The surface covered by this nanobody was rich in lysine and arginine, with an exposed tyrosine among them, and stretched across helices, strands and loops. It belonged to an excisionase family DNA-binding protein from Novosphingobium.

Target sequence: MTYKGPDKIEPAYGDVRTTCARYGWGKTLTYELLRDQKIRAVKCGRKTLIEFASVEEYLTTLPTFGRGQAGS

Starting nanobody: QVQLVESGGGLVQAGGSLKVSCAASGRTSGIKIMAWFRQAPGKEREFVSGIDRSGTTEYADSVKGRFTISRDNTKNTVSLQMDSLKPEDTAVYYCAATDIDYNGLDDEDMYDYWGQGTQVTVSS

Co-folded model of the target and the binder:
């Protein structure tokens, strides 16, 4: 989204739906990453809130697009 | 697309037993987990029990030892046998299902398919 006011305040956590929208993937992948401990979440009551920093961390482990990938 | 239909709800005396059932129809071959949730008047919906395709089960602490979930993968049905019922078990019971393979069966956000619910009323 484009407008965030004078200071850009980004949420530290988001629910599963928000995480899917933010990162462009489906909730099946989100739950697989949680199951495999690739990303982190907390329970707030019955809600699963994904720690976005852990998702960013996970993304740094992925191979870059293109050729010549040498082990990830 | 999956449709879930609950049946078997009703009125029962405290200490009694009741079995609710849920039939799945449509594109059911992908269903990994089926579960029961319930919602009492004025309360938030809560997890009751879940079962995956291999038969692994999970129960809320409040029903453990009294309720038994079972699943027939060939008929795509899930049932909840409720014994030693208490007035606190009075609620609308919802069947839920998901294609997601995950080990936390109580995560409500995981379930994409929901039935309309069946009323269970336990009188004292």
């Amino acid at each position: 989204m484009t407008y965030k006011g004078p200071d850009k305040i980004e949420p530290a956590y988001g629910d599963v739906r928000t995480t899917c929208a933010r990162y462009g993937w489906g909730k099946t992948l989100t739950y697989e990453l949680l199951r495999d401990q690739k990303i982190r979440a907390v329970k707030c009551g019955r809600k699963t809130l994904i720690e976005f920093a852990s998702v960013e961390e996970y993304l740094t482990t992925l191979p870059t697009f293109g050729r010549g990938q040498a082990g990830s | 697309q999956v449709q879930l239909v609950e049946s078997g709800g009703g009125l029962v005396q405290a200490g009694g037993s009741l079995k609710v059932s849920c039939a799945a129809s449509g594109r059911t071959s992908g269903i990994k987990i089926m579960a029961w949730f319930r919602q009492a008047p004025g309360k938030e919906r809560e997890f009751v029990s879940g079962i995956d395709r291999s038969g692994t089960t999970e129960y809320a602490d409040s029903v453990k030892g009294r309720f038994t979930i079972s699943r027939d993968n060939t008929k795509n049905t899930v049932s909840l046998q409720m014994d030693s019922l208490k007035p606190e078990d009075t609620a609308v019971y919802y069947c839920a299902a998901t294609d997601i393979d995950y080990n936390g069966l109580d995560d409500e956000d995981m379930y994409d398919y929901w039935g309309q619910g069946t009323q269970v009323t336990v009188s004292s």

Residues are numbered sequentially along each chain, not by an antibody scheme. The nanobody's CDR3 loop lay over target K27, T28, Y31, L34 and R35 in the helical part and reached R46, K47 and T48, while framework residues E44 and R45 also met target R46. All structures and outcomes here were computed, and none was measured. Each step mutated CDR3 in the parent sequence, the best design up to that point, and was compared with it.

## Step 1: M110L+Y111W

Binder M110 packed against target Y31 and hydrogen-bonded through its backbone to K27 and Y31, while binder Y111 only grazed K27. The pair of mutations was predicted to be beneficial and entered the parent sequence.

L110 and W111 made the same contacts as their predecessors. Elsewhere, binder D106 gained a backbone hydrogen bond to target K43, D107 a salt bridge to K43, and E108 a backbone-to-backbone bond with target R46, although binder E44 lost its salt bridge. The new side chains may have settled the loop, but this step could not divide the credit between them.

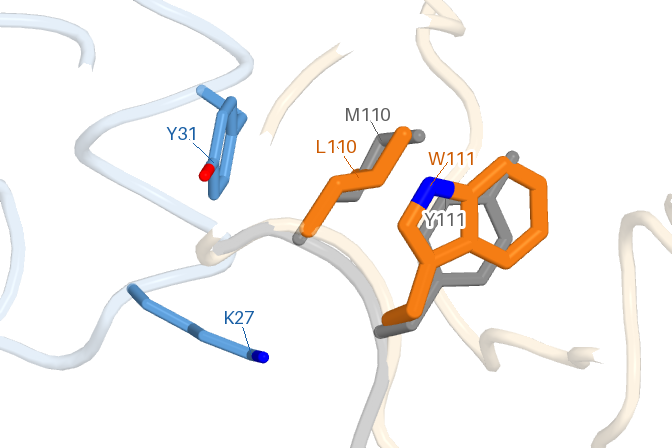
M110L+Y111W beside target K27 and Y31, with old side chains in gray, new ones in orange and target residues in blue. In every panel, a dashed line is a polar contact in that particular model; some don't hold up in repeat predictions, and the text doesn't count them.

## Step 2: W111Q+D112W

Binder W111 brushed target K27, and D112 formed a salt bridge with it. This variant ranked far lower, with no reliable placement on the target. Trading a charge partner for a bulky ring was a plausible cost, though either mutation could have contributed.

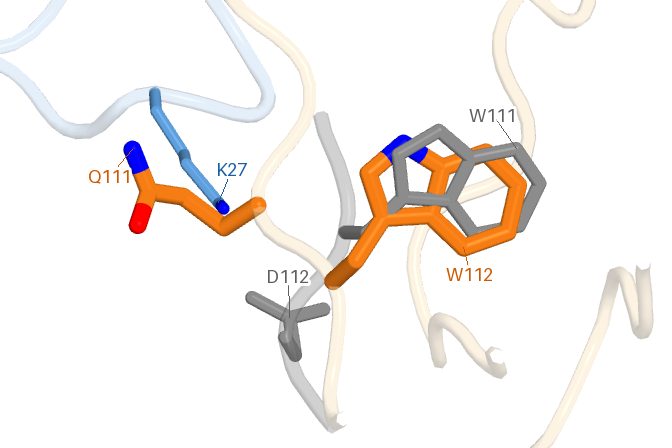
W111Q+D112W near target K27, overlaid on the parent's pose.

## Step 3: D112S

The salt bridge between binder D112 and target K27 was next changed alone. Serine was predicted to be deleterious.

S112 still hydrogen-bonded to K27. Binder D106 exchanged its backbone bond to target K43 for a salt bridge, and E108 stopped packing against target R46. A neutral hydroxyl was probably a poorer partner for the lysine than a carboxylate.

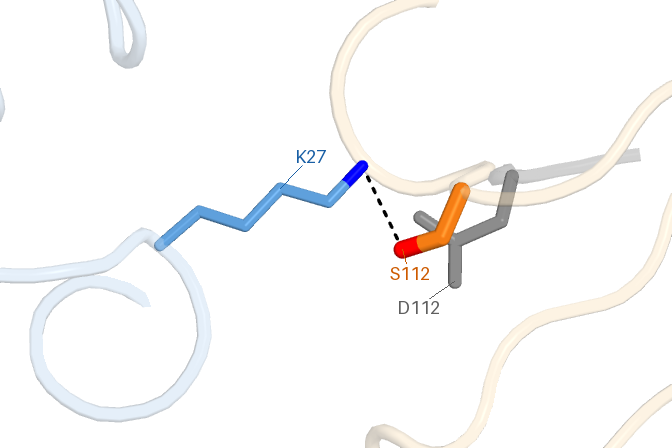
D112S beside target K27.

## Step 4: L110R+D112I

Binder L110 rested on target Y31, with backbone bonds to K27 and Y31, and D112 paired with K27. The combination was predicted to be strongly deleterious, and the complex could not be modelled with confidence. Adding a positive charge while removing a negative one likely suited this basic surface poorly.

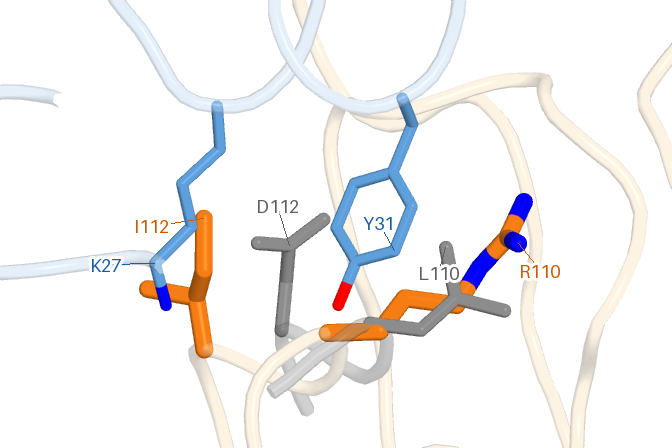
L110R+D112I with target K27 and Y31.

## Step 5: N103E+D109W

Binder N103 had no lasting target contact. Binder D109 packed against target V16, bonded through its backbone to K27 and sat near the like-charged D15. The variant ranked far below the parent and had no dependable pose. Tryptophan may have been too large for the space by V16, but its effect could not be separated from that of N103E.

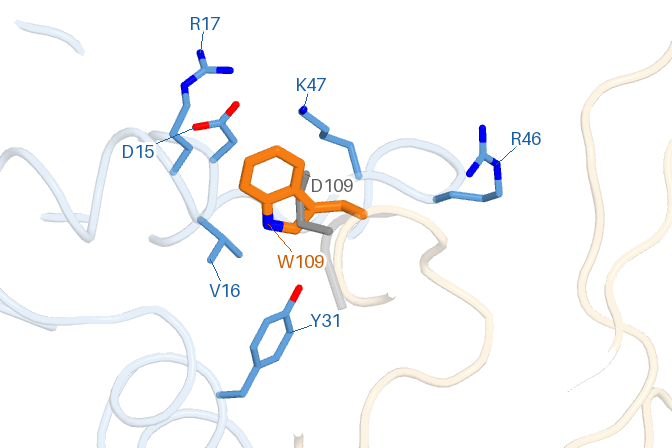
D109W overlaid on the parent's pose, among target D15, V16, R17, Y31, R46 and K47.

## Step 6: W111Q

Binder W111, which made only glancing contact with target K27, was replaced on its own. The result ranked lower.

Q111 gained a backbone hydrogen bond to K27, but binder D106 lost its bond to target K43, and E108 lost its backbone bond and packing with target R46. These indirect losses suggested that the large ring helped shape the loop. The drop was milder than in step 2, implying that D112W had added to the damage there.

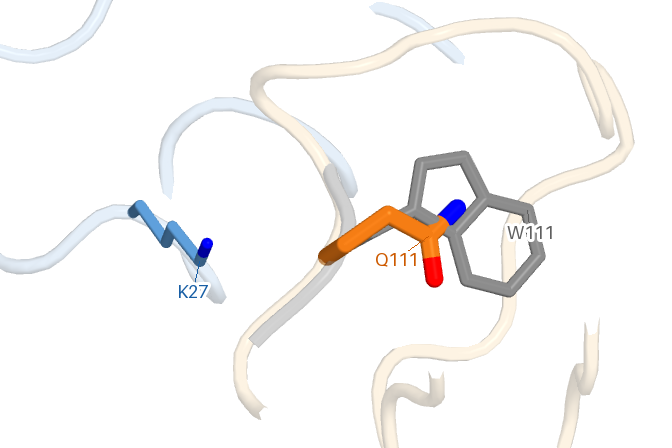
W111Q beside target K27.

## Step 7: I100V

Binder I100 packed against target K27, T28 and Y31. Valine, just one carbon smaller, was predicted to be strongly deleterious, leaving the nanobody's position uncertain. The shorter side chain perhaps failed to fill the space among these residues.

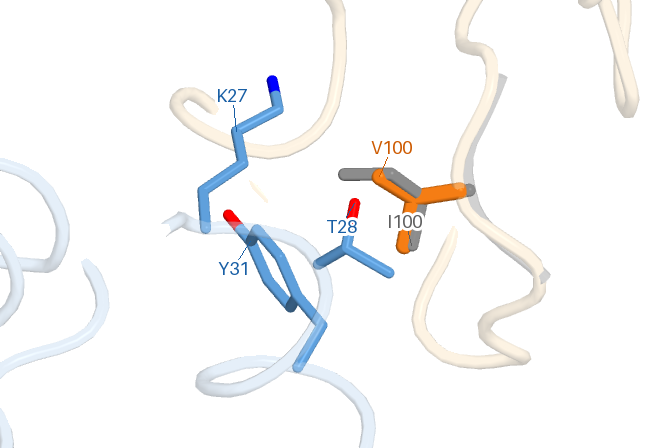
I100V against target K27, T28 and Y31.

## Step 8: N103V+E108R

Binder N103 had no regular partner, whereas E108 packed against target R46 and K47, bonded to the R46 backbone and formed a salt bridge with K47. The double mutant ranked much lower and gave no trustworthy complex. Repulsion between the new arginine and these basic residues was a likely cause, although N103V was not tested alone.

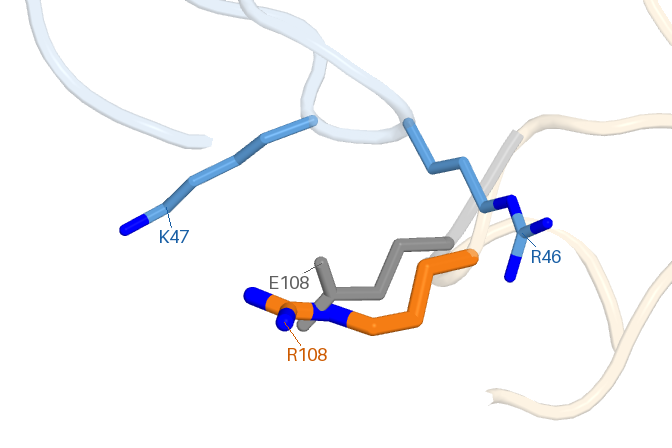
E108R next to target R46 and K47.

## Step 9: I100Y

An aromatic ring replaced binder I100 in its contact with target K27, T28 and Y31. The predicted effect was strongly deleterious, and no convincing pose emerged. With both a smaller and a larger residue faring badly, the site appeared to demand a close fit.

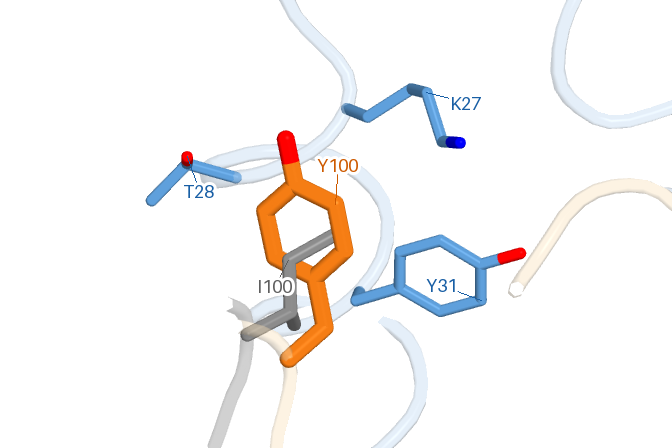
I100Y with target K27, T28 and Y31.

## Step 10: L110M

Binder L110, lying on target Y31 with backbone bonds to K27 and Y31, was returned to its starting identity. The reversion ranked far lower, without a well-defined binding mode.

The contacts did not explain this, since methionine had made the same ones in the starting design. Leucine evidently mattered to the prediction when W111 was its neighbour.

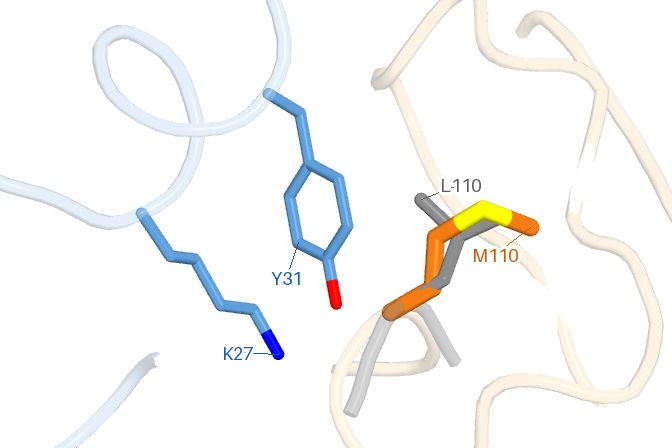
L110M beside target K27 and Y31.

## Step 11: D101P+D107I

Binder D101 held target R35 through a salt bridge and a backbone hydrogen bond. Binder D107 packed against target Y31, hydrogen-bonded to Y31 and T48, and paired with K43. Replacing both was predicted to be highly deleterious, and the docking became unreliable. Neither new side chain could form a salt bridge, and proline may also have bent the loop, but the individual costs remained unknown.

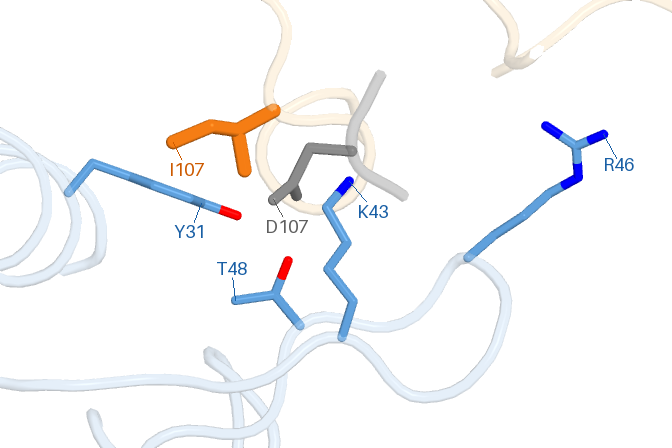
D107I among target Y31, K43, R46 and T48.

## Step 12: Y102F

Binder Y102 packed against target Y31, L34 and R35. Removing its hydroxyl gave a design that ranked lower.

F102 kept the same packing, while binder D106 lost its backbone bond to target K43. The ring thus seemed sufficient for the local contacts, which left the hydroxyl's advantage unexplained.

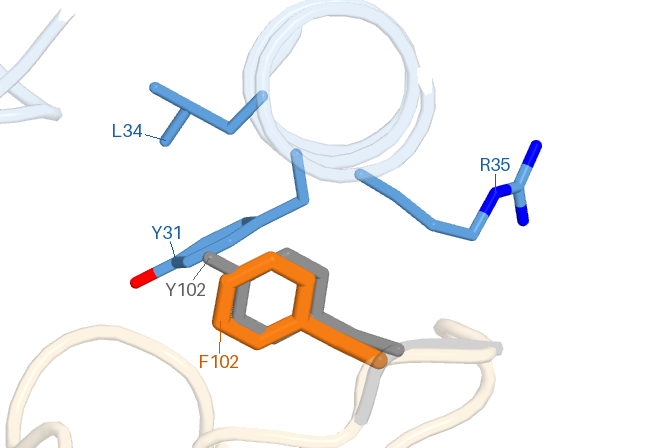
Y102F against target Y31, L34 and R35.

## Step 13: I100T

Threonine put a small, polar, branched side chain where binder I100 met target K27, T28 and Y31. It ranked far lower and could not be placed with confidence. Nonpolar valine had also fared badly, so the loss of isoleucine's size and shape was a better explanation than polarity alone.

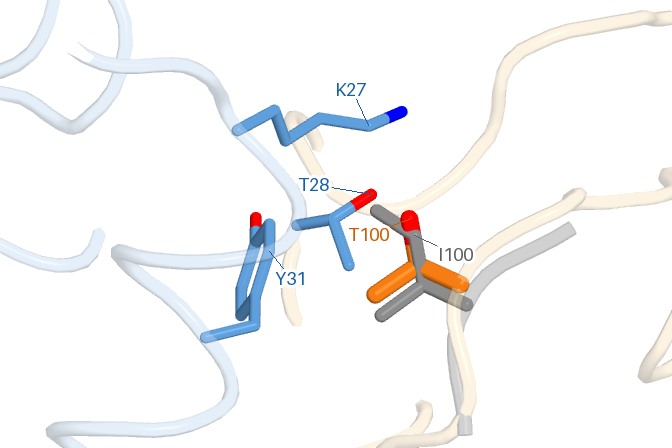
I100T with target K27, T28 and Y31.

## Step 14: L110F

Phenylalanine replaced binder L110, which packed against target Y31 and made backbone bonds to K27 and Y31. The mutation was predicted to be strongly deleterious, with no credible pose. Aromatic rings can stack on tyrosine, but this position seemed to need leucine's compact, branched shape.

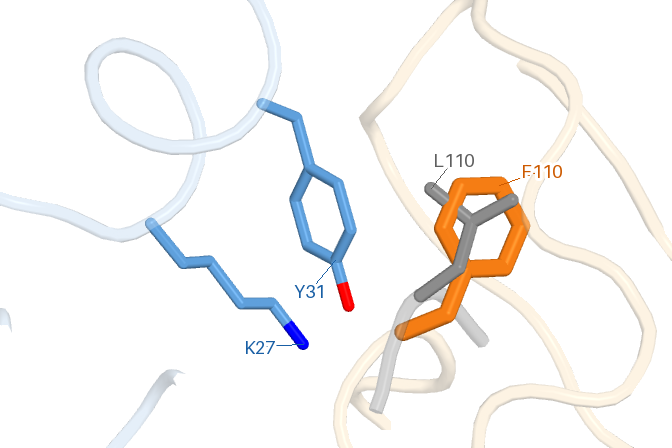
L110F beside target K27 and Y31.

## Step 15: G104Y

Binder G104 had no side chain and no consistent contact with the target. Tyrosine ranked higher and was carried into the parent sequence.

Y104 packed against target K43, while binder E108 gave up its packing against target K47. An aromatic ring can lie along the hydrocarbon stem of a lysine, which may have added useful contact. Replacing glycine may also have stiffened the loop.

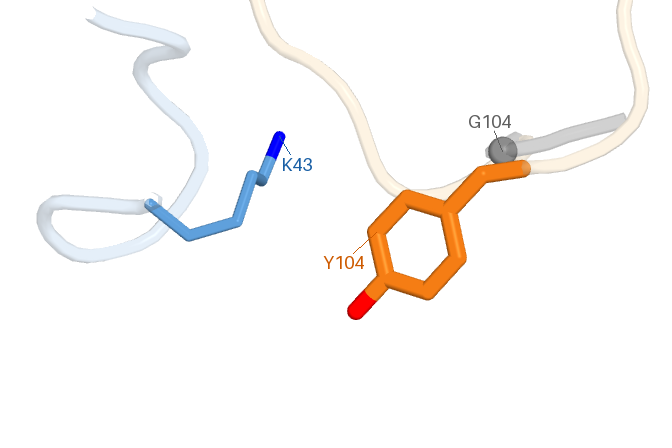
G104Y next to target K43.

## Step 16: D109E

In the current parent, binder D109 packed against target V16, bonded through its backbone to K27, formed a salt bridge with K47 and lay near D15. Lengthening it by one carbon was predicted to be beneficial, and E109 joined the parent sequence.

The glutamate hydrogen-bonded to the backbone of target V16 and R17, packed against D15 as well as V16, and kept the K27 bond. It lost the K47 salt bridge and stayed close to the negative D15. Reaching the backbone, whose amide groups are good partners for a carboxylate, apparently outweighed those drawbacks.

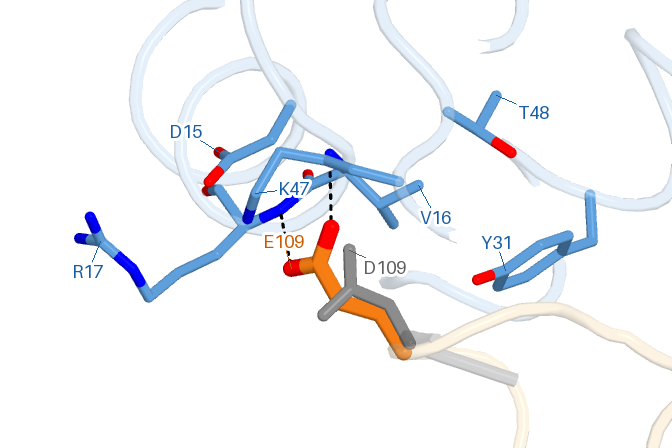
D109E among target D15, V16, R17, Y31, K47 and T48.

## Step 17: L110Y

Binder L110 still packed against target Y31, with its backbone bonded to K27 and Y31. Tyrosine in its place ranked far lower and left the binding mode unresolved. Like methionine and phenylalanine, it probably could not reproduce the fit of leucine.

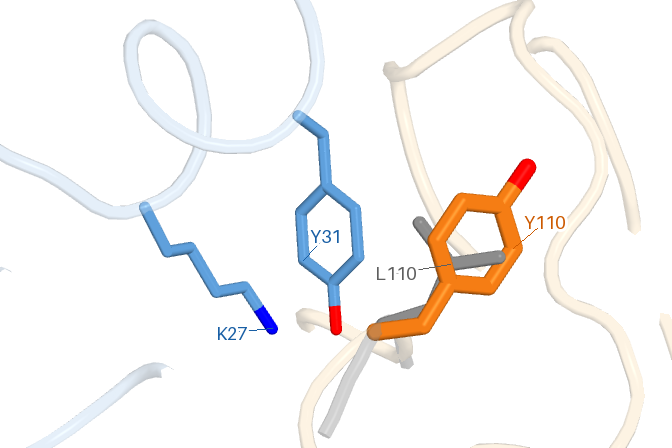
L110Y beside target K27 and Y31.

## Step 18: D101E+D107S

Binder D101 paired with target R35, and D107 engaged target Y31, K43 and T48. These mutations together were predicted to be strongly deleterious, yielding no reliable structure of the complex. Glutamate kept the charge but changed its reach, while serine was shorter and neutral. Either could have upset the polar contacts.

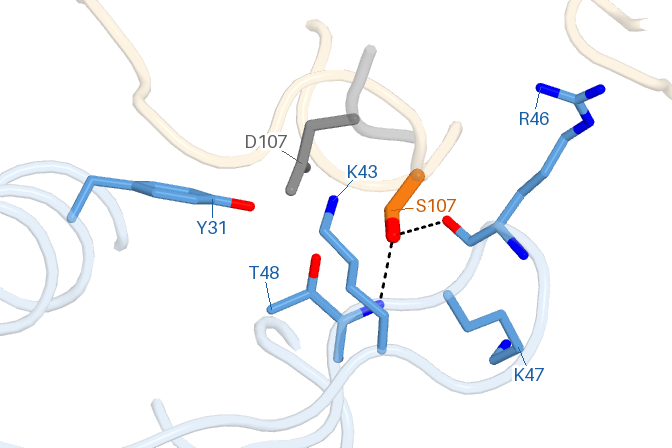
D107S among target Y31, K43, R46, K47 and T48.

## The resulting design

The best design came from step 16 and carried G104Y, D109E, M110L and Y111W. It ranked far higher than the start, and its interface was predicted with moderate confidence. In that model the salt bridge from binder E44 to target R46 was present again, while Y104 was no longer among the main contacts, so its packing against K43 was less certain.

Final sequence: QVQLVESGGGLVQAGGSLKVSCAASGRTSGIKIMAWFRQAPGKEREFVSGIDRSGTTEYADSVKGRFTISRDNTKNTVSLQMDSLKPEDTAVYYCAATDIDYNYLDDEELWDYWGQGTQVTVSS

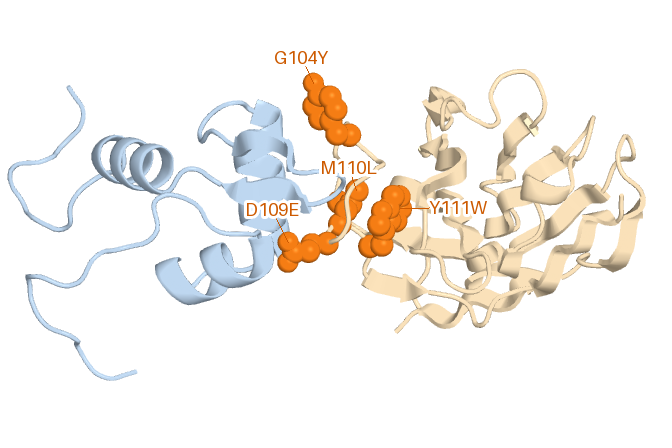
The final complex, with the target in pale blue, the binder in pale orange and side chains that differ from the start as orange spheres.

## What the predictions favored

The predictions favored closely fitted side chains around target Y31: isoleucine at binder position 100, tyrosine at 102 and leucine at 110. Even conservative replacements there ranked lower.

Around that core, they favored acidic residues facing the target's positive charges, with binder D112 on K27, D101 on R35, D107 on K43 and E108 on K47. Only D112 was tested alone, so the case for the others rested on contacts and paired mutations. Position 109 did best with a glutamate long enough to reach the backbone of target V16 and R17. Large aromatic residues were favored at 104 and 111, possibly in part for shaping the loop.

The changes to avoid, according to these predictions, were resizing positions 100 or 110, dropping the hydroxyl at 102, stripping the loop of its acids, and bringing positive charge against this already basic surface.